# Stepwise editing of a minibinder against a DNA polymerase beta-like region

The target is the DNA polymerase, beta-like region, from Methanospirillum hungatei.

Target sequence: MSLSIYSGYSLMNHPLYPGFIREVKEDNDILAVYHYGSSVNRSDFRDIDICIISYNDEQSAFFDRLLHYSGSYAAMGTVPLDITLFSLLPLYIKIQVIREGIPVFIRDDDILFDKILKTNRQWDDYEPSYRIMIE

Starting binder sequence: SKEAIRELRRLERQLALINEKMKEIRESPDPKSPESKAQIKILKKARTKIARAYLKQVLIVAGIKIDDEEFEKLLEAILEKLDAQ

The two are predicted to dock like this:
Amino acid sequence: MSLSIYSGYSLMNHPLYPGFIREVKEDNDILAVYHYGSSVNRSDFRDIDICIISYNDEQSAFFDRLLHYSGSYAAMGTVPLDITLFSLLPLYIKIQVIREGIPVFIRDDDILFDKILKTNRQWDDYEPSYRIMIE
Amino acid sequence: SKEAIRELRRLERQLALINEKMKEIRESPDPKSPESKAQIKILKKARTKIARAYLKQVLIVAGIKIDDEEFEKLLEAILEKLDAQ
């Protein structure tokens, strides 16, 4: 199931991926990168969704980081890379990232697990309200 | 819930901050440069995603359900107000 669900070629074979992941590995502010959304388990997707999780969530740096990565790695003539920051995502999408996404880079497993646990706790309180809304 | 209200406040703050960043770029020395235009396009895309999440969160907190057509009309109204700021 896992290999057929994650196609591997949707992100790993993207022409911009080698340069992107190389820069990510050298950027010590980046804690983790997730591939998420429909492109994880479908072949008919329009975008490849990428979520960057940073160590430092200071709001003054959010938009500069977004502008840098989105500007540098926007694909022309291929399936676009849609790069976003975890801190900018709504809670219901954050939960999608950590539960259904595939981590393609992790710098520190322990710190990432702490962020995942915090997000899960926030979701446990929130989820009944969200379920009522979408049903 | 307390988390639902905290999320509403967080998204509202994010909308204010992204609008402030867009205004900063538009008031820069070269606002019509290709770089400035590309930055505004990226920020507008992000702002639309945040605004959509904000509207969903308002409805969750209020306990209100609306259909997709009415939702999109309200979203357009929010985006127009953000553009007017």
């Amino acid at each position: 199931m896992s290999l057929s669900i994650y196609s591997g070629y949707s992100l790993m074979n993207h022409p911009l991926y080698p340069g992107f992941i190389r820069e990510v590995k050298e950027d010590n502010d980046i804690l983790a990168v997730y591939h998420y959304g429909s492109s994880v388990n479908r072949s008919d997707f329009r975008d490849i969704d990428i979520c960057i999780i940073s160590y430092n969530d200071e709001q003054s740096a959010f938009f500069d980081r977004l502008l840098h990565y989105s500007g540098s790695y926007a694909a022309m003539g291929t399936v676009p890379l849609d790069i976003t920051l975890f801190s900018l995502l709504p809670l219901y999408i954050k939960i999608q990232v950590i539960r259904e996404g595939i981590p393609v880079f992790i710098r520190d497993d322990d710190i990432l697990f702490d962020k995942i646990l915090k997000t899960n706790r926030q979701w446990d309180d929130y989820e009944p309200s969200y379920r009522i809304m979408i049903e | 819930s307390k988390e639902a209200i905290r999320e509403l406040r967080r998204l509202e703050r994010q909308l204010a901050l992204i609008n402030e960043k867009m205004k900063e770029i538009r008031e820069s020395p070269d606002p019509k440069s290709p770089e400035s235009k590309a930055q505004i396009k990226i920020l507008k895309k992000a702002r639309t995603k945040i605004a959509r999440a904000y509207l969903k969160q308002v409805l969750i907190v209020a306990g209100i359900k609306i259909d997709d057509e009415e939702f999109e009309k309200l979203l357009e109204a929010i985006l127009e107000k953000l553009d007017a700021q």

All structures and binding effects described here are computed, not measured.

## Step 1: R10F + R13F

In binder helix 1, R10 hydrogen-bonds to the backbone of target S87 and L89, near the like-charged K94, while R13 grazes target Q59. Relative to the parent sequence, R10F + R13F makes the predicted interaction neither stronger nor weaker, and is not kept. F10 makes only glancing contacts, but F13 rests against Q59 and binder I50 and A53 reach target P90 and Y92. Added packing may offset the lost hydrogen bonds.

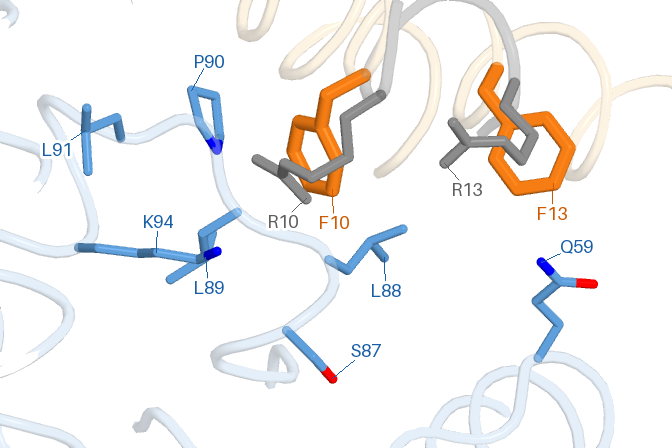
R10F + R13F near target Q59 and S87–L91, with old side chains gray, new ones orange and target residues blue. Dashes in these pictures mark polar contacts in a single prediction; the text counts only contacts that most of the models share.

## Step 2: K49H + I60L

In binder helix 2, K49 forms a salt bridge with target D82, and I60 lies against target S129, Y130 and M133. Predicted engagement is reduced, so the parent sequence stands. H49, shorter and mostly uncharged, loses the bridge, while L60 trades Y130 for target Y126 and I132. Either change could be responsible.

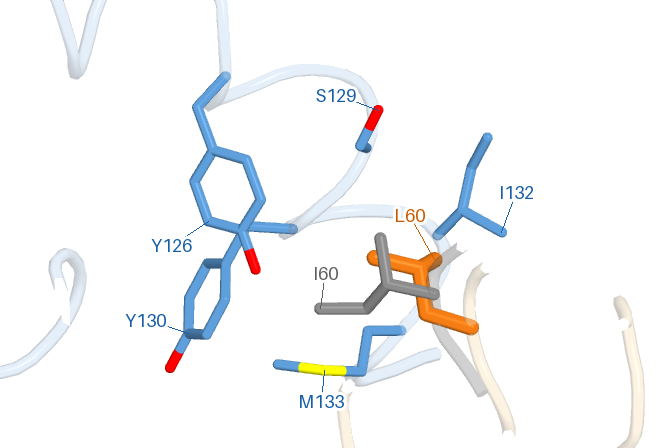
I60L with target Y126, S129, Y130, I132 and M133.

## Step 3: I18K + Q57M

Binder I18 touches target F63, and Q57 both contacts and hydrogen-bonds to target Y126. The pair leaves a much weaker predicted binder and is discarded. The variant cannot be placed reliably on the target, so contacts offer no explanation, although a charge beside F63 and a lost hydrogen bond are plausible costs.

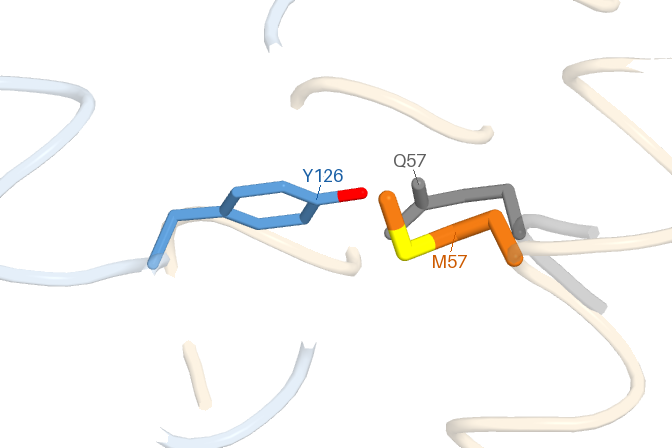
Q57M beside target Y126, with the variant overlaid on the parent pose.

## Step 4: K21E + A53L

Binder K21 lies along target F63 and pairs with D64, while A53 meets target P90. Predicted binding deteriorates sharply, and neither edit is kept. The modelled placement is too uncertain to interpret. Glutamate might repel D64, or leucine might crowd P90.

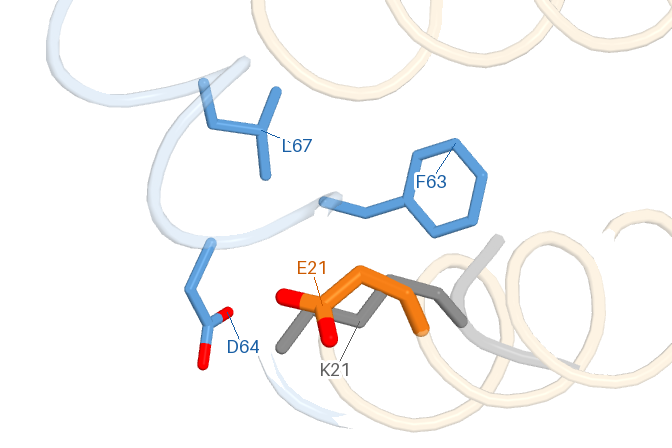
K21E with target F63, D64 and L67.

## Step 5: E7V + R10Y

Binder E7 contacts target L91 and hydrogen-bonds to its backbone, next to the bonds from R10 to target S87 and L89. The variant is predicted to be severely impaired and is dropped. Valine cannot make the L91 bond, Y10 keeps only the S87 bond, and binder Q14 loses target S87 and L88. This exposed stretch of target backbone appears to favor a network of polar partners.

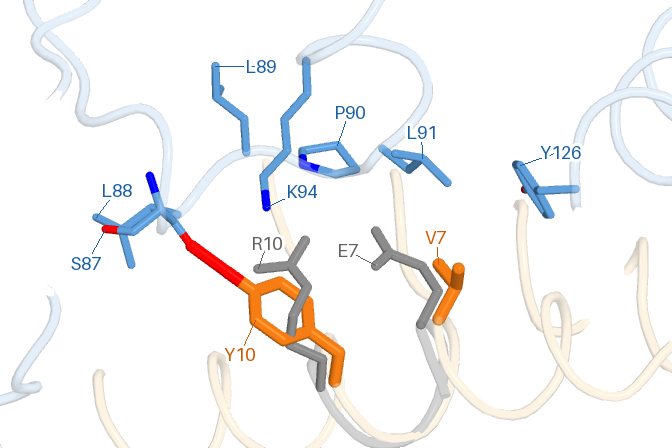
E7V + R10Y with target S87–L91, K94 and Y126.

## Step 6: I42F + K65R

Binder I42 nestles against target L66, L67 and S70. K65, in a binder loop, hydrogen-bonds to the backbone of target I132 and E135. Once both edits are made, the modelled interaction is badly undermined, so the parent sequence stays. F42 leaves the leucines for target S70, G71 and A74, and R65 merely touches E135. Both larger side chains seem to fit their sites poorly.

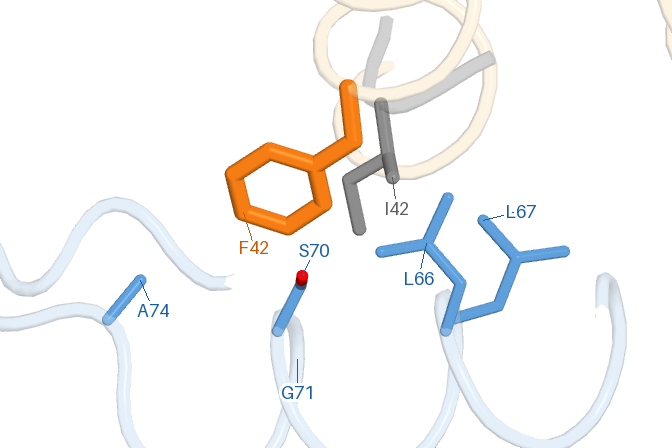
I42F with target L66, L67, S70, G71 and A74.

## Step 7: A38K + K56F

In binder helix 2, A38 has no persistent target contact, and K56 leans on target Y92. These edits make the predicted interaction much stronger, and the variant becomes the parent sequence. K38 reaches a backbone hydrogen bond with target G71. F56 spans target Y92, Y130 and M133, an aromatic, hydrophobic patch that probably suits a ring better than a charged amine. Their separate contributions are unresolved.

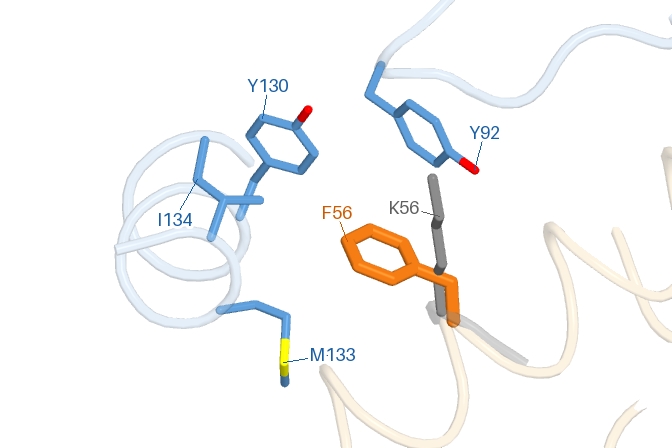
K56F with target Y92, Y130, M133 and I134.

## Step 8: E7Y + Q14F

Binder E7 bonds to the target L91 backbone and now also touches Y126. Q14 bonds to the target S87 backbone and contacts L88. Computed engagement is greatly reduced, and the pair is rejected. Y7 retains its predecessor's contacts, but F14 turns to target F62, and binder S1 and E3 lose hydrogen bonds to target D125. The bulky rings may displace helix 1.

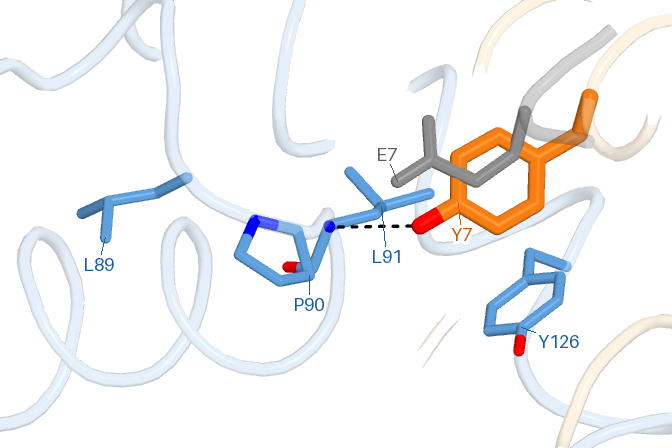
E7Y with target L89, P90, L91 and Y126.

## Step 9: K2W + E3K

Binder K2 brushes target D125, while E3 contacts target Q122, D125 and Y126 and shares a backbone hydrogen bond with D125. The result is a far weaker predicted binder, which is set aside. W2 finds no lasting partner. K3 gains a salt bridge with D125, but its other contacts and the binder S1 hydrogen bond disappear. Charge pairing apparently cannot replace a well-seated helix end.

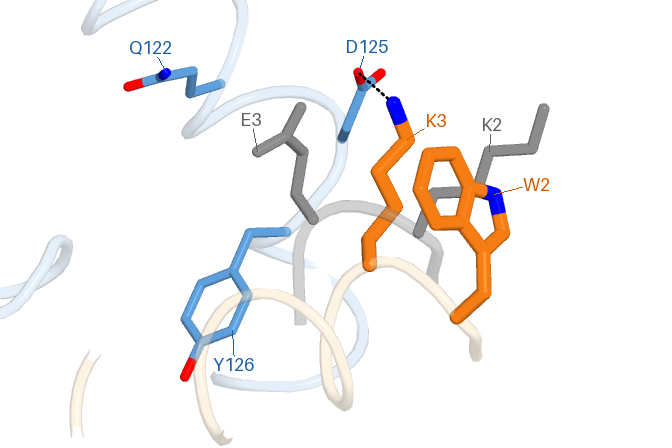
K2W + E3K with target Q122, D125 and Y126.

## Step 10: R10E + F56H

Binder R10 bonds to target S87 and L89, and F56 covers target Y92, Y130 and M133. Predicted binding falls steeply, and the parent sequence is retained. E10 disengages despite the opposite charge of nearby target K94, probably because a carboxylate cannot donate hydrogen bonds to backbone carbonyls. The smaller, more polar H56 only skims Y92 and M133.

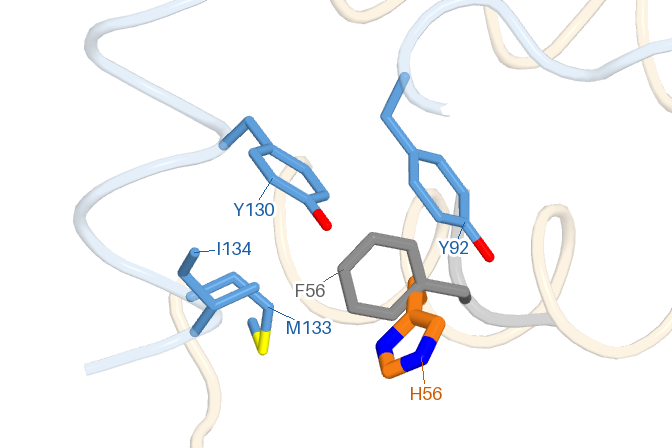
F56H with target Y92, Y130, M133 and I134.

## Step 11: I18V + F56N

Binder I18 meets target F63, and F56 sits on the target Y92 patch. This variant is predicted to be impaired and is not adopted. V18 still reaches F63, whereas N56 exchanges broad packing for a hydrogen bond to Y92. Lost hydrophobic coverage is the likelier cause.

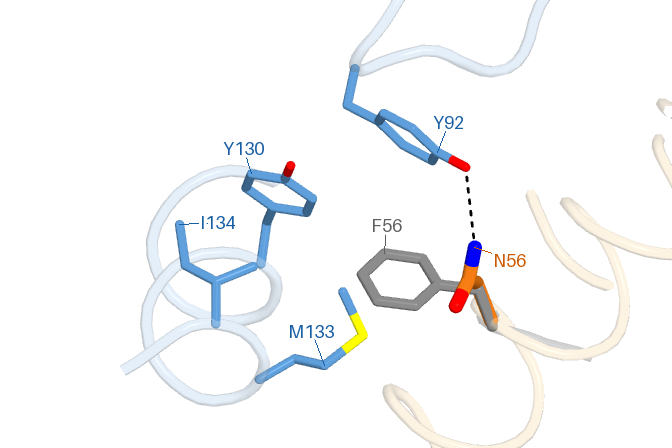
F56N with target Y92, Y130, M133 and I134.

## Step 12: I25Q + I60Y

Binder I25 is at the edge of target L67, and I60 contacts target S129, Y130 and M133. The modelled interaction is heavily undermined, and both edits are dropped. Q25 remains peripheral. Y60 hydrogen-bonds to S129 but leaves Y130, and the binder N-terminus loses its bonds to target D125, suggesting that the ring is too bulky here.

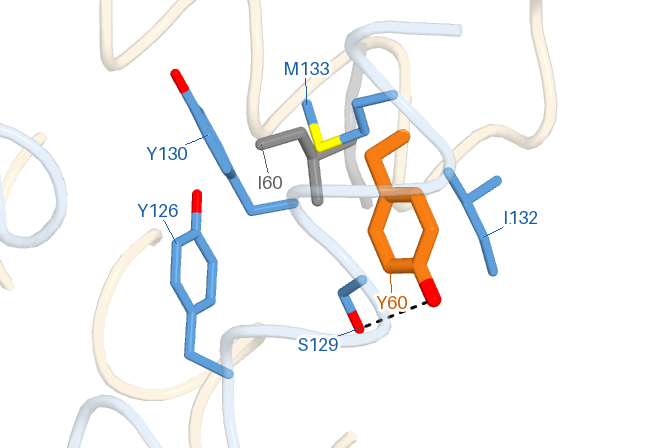
I60Y with target Y126, S129, Y130, I132 and M133.

## Step 13: E3D + L17Y

Binder E3 lies against target Q122, D125 and Y126, and L17 against target Q59 and F63. The edits make the predicted interaction much weaker and are not carried forward. Y17 keeps its partners and adds target S60. The shorter D3 loses its packing and holds a negative charge near D125, which may loosen this end of helix 1.

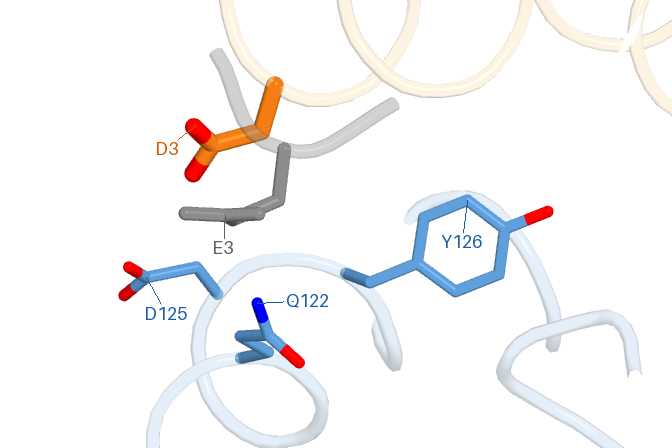
E3D with target Q122, D125 and Y126.

## Step 14: A4Q + Q57E

Binder A4 and Q57 both touch target Y126, with Q57 also hydrogen-bonding to it. Predicted engagement is reduced, leaving the parent sequence unchanged. E57 preserves the bond and Q4 adds one to target S129, while binder E3 and I60 lose target Y126 and Y130, respectively. These contacts do not clearly explain the decline.

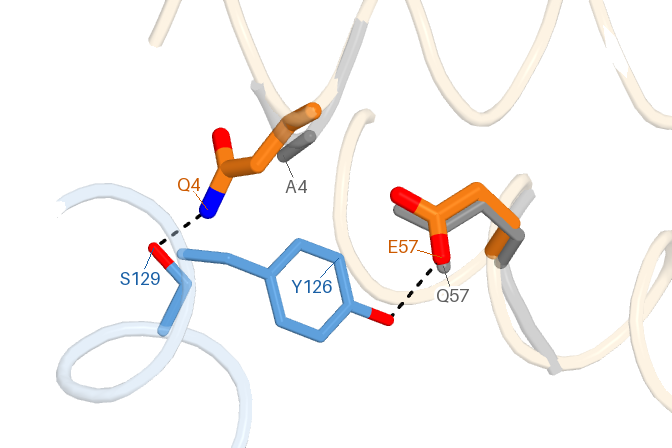
A4Q + Q57E with target Y126 and S129.

## Step 15: E3M + A4L

Binder E3 sits against target Q122, D125 and Y126, and A4 touches only Y126. The pair yields a stronger predicted binder, which becomes the parent sequence. M3 keeps the glutamate's contacts without its charge, L4 extends to target S129, and binder K2 gains a backbone hydrogen bond with D125. Reduced repulsion and fuller nonpolar coverage of Y126 may both contribute.

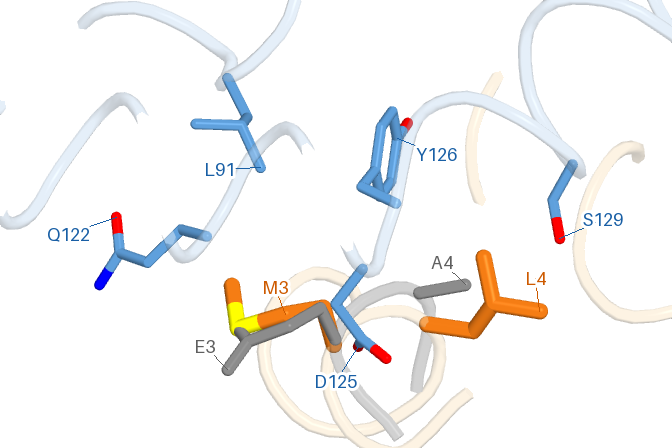
E3M + A4L with target L91, Q122, D125, Y126 and S129.

## Step 16: R13L + I64W

Binder R13 contacts target Q59, and loop residue I64 lightly touches target M133. Predicted binding holds steady, and the edits are not retained. L13 still meets Q59 and W64 remains marginal, so both positions appear tolerant.

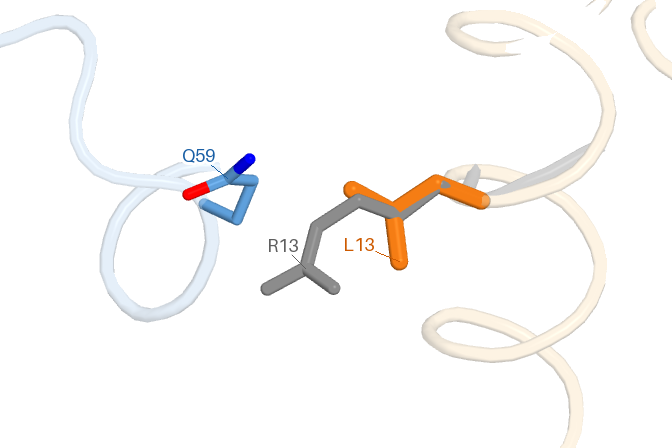
R13L with target Q59.

## Step 17: K2E + I18G

Binder K2 shares a backbone hydrogen bond with target D125, and I18 contacts target F63. The variant is computed to be an equivalent binder, so the parent sequence stays. Both contacts fade, but binder I50 reaches F63 and K21 reaches target L67, perhaps compensating.

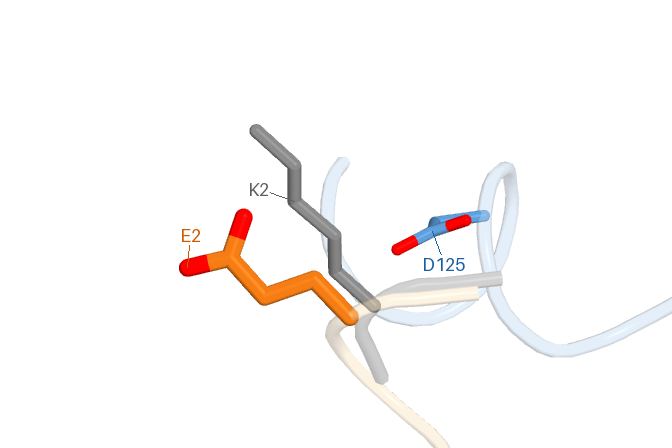
K2E with target D125.

## Step 18: I18V + Q57E

Binder I18 adjoins target F63, and Q57 hydrogen-bonds to target Y126. The modelled interaction is preserved, and the parent sequence is again kept. V18 and E57 maintain those contacts. This tolerance points to F56N and A4Q as the costly edits in steps 11 and 14, although the parent sequence differed then.

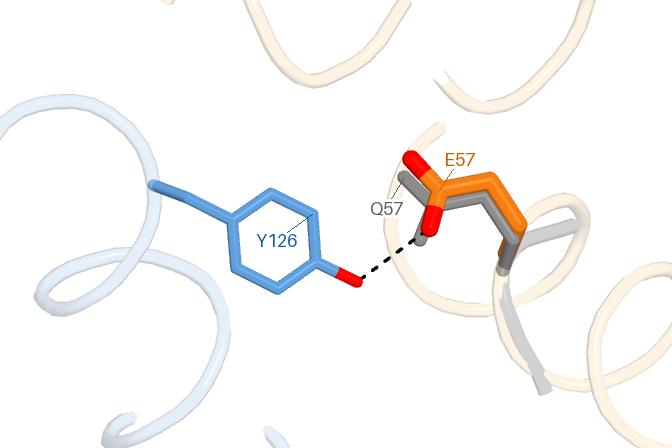
Q57E with target Y126.

## Step 19: R10W + K49Q

Binder R10 bonds to the backbone of target S87 and L89, and K49 pairs with target D82. The edits make the predicted interaction far weaker and are rejected. W10 swings to target Q59 and F62, Q49 disengages, and binder Q14 loses its S87 bond. Since phenylalanine at position 10 was tolerated alongside R13F, the loss of arginine alone may not explain the drop.

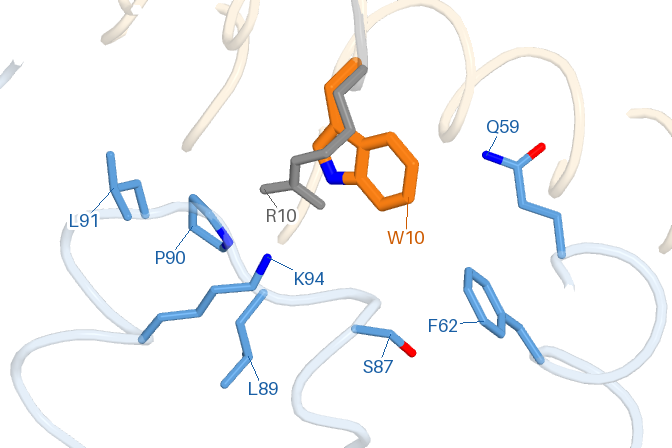
R10W with target Q59, F62, S87, L89–L91 and K94.

## Final design and target preferences

The best design comes from step 15, carries E3M + A4L + A38K + K56F, and is predicted to bind far better than the start.

Final binder sequence: SKMLIRELRRLERQLALINEKMKEIRESPDPKSPESKKQIKILKKARTKIARAYLFQVLIVAGIKIDDEEFEKLLEAILEKLDAQ

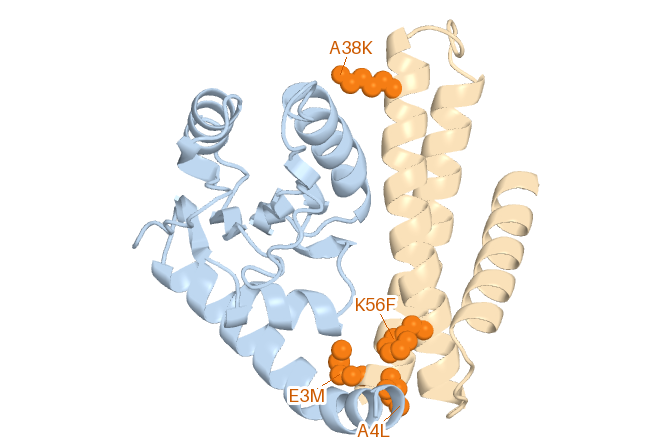
The final complex, with target pale blue, binder pale orange and edited side chains as orange spheres.

The predictions favor hydrophobic coverage of the target's helices: binder F56 over target Y92, Y130 and M133, binder M3 and L4 around target Y126, and compact aliphatic residues at binder positions 42 and 60. They also favor keeping binder E7, R10 and Q14 along the target S87–L91 backbone, with lysines at 21 and 49 facing target D64 and D82, and at 38 and 65 reaching target backbone. Binder positions 2, 13, 18 and 64 tolerate some variation, and 57 accepts glutamine or glutamate.

Because all edits came in pairs, individual assignments remain inferences. The predictions disfavor polar residues at binder position 56, aromatic rings at 14, 42 or 60, and aspartate or lysine at 3. A new hydrogen bond or salt bridge is not expected to compensate for disrupted packing.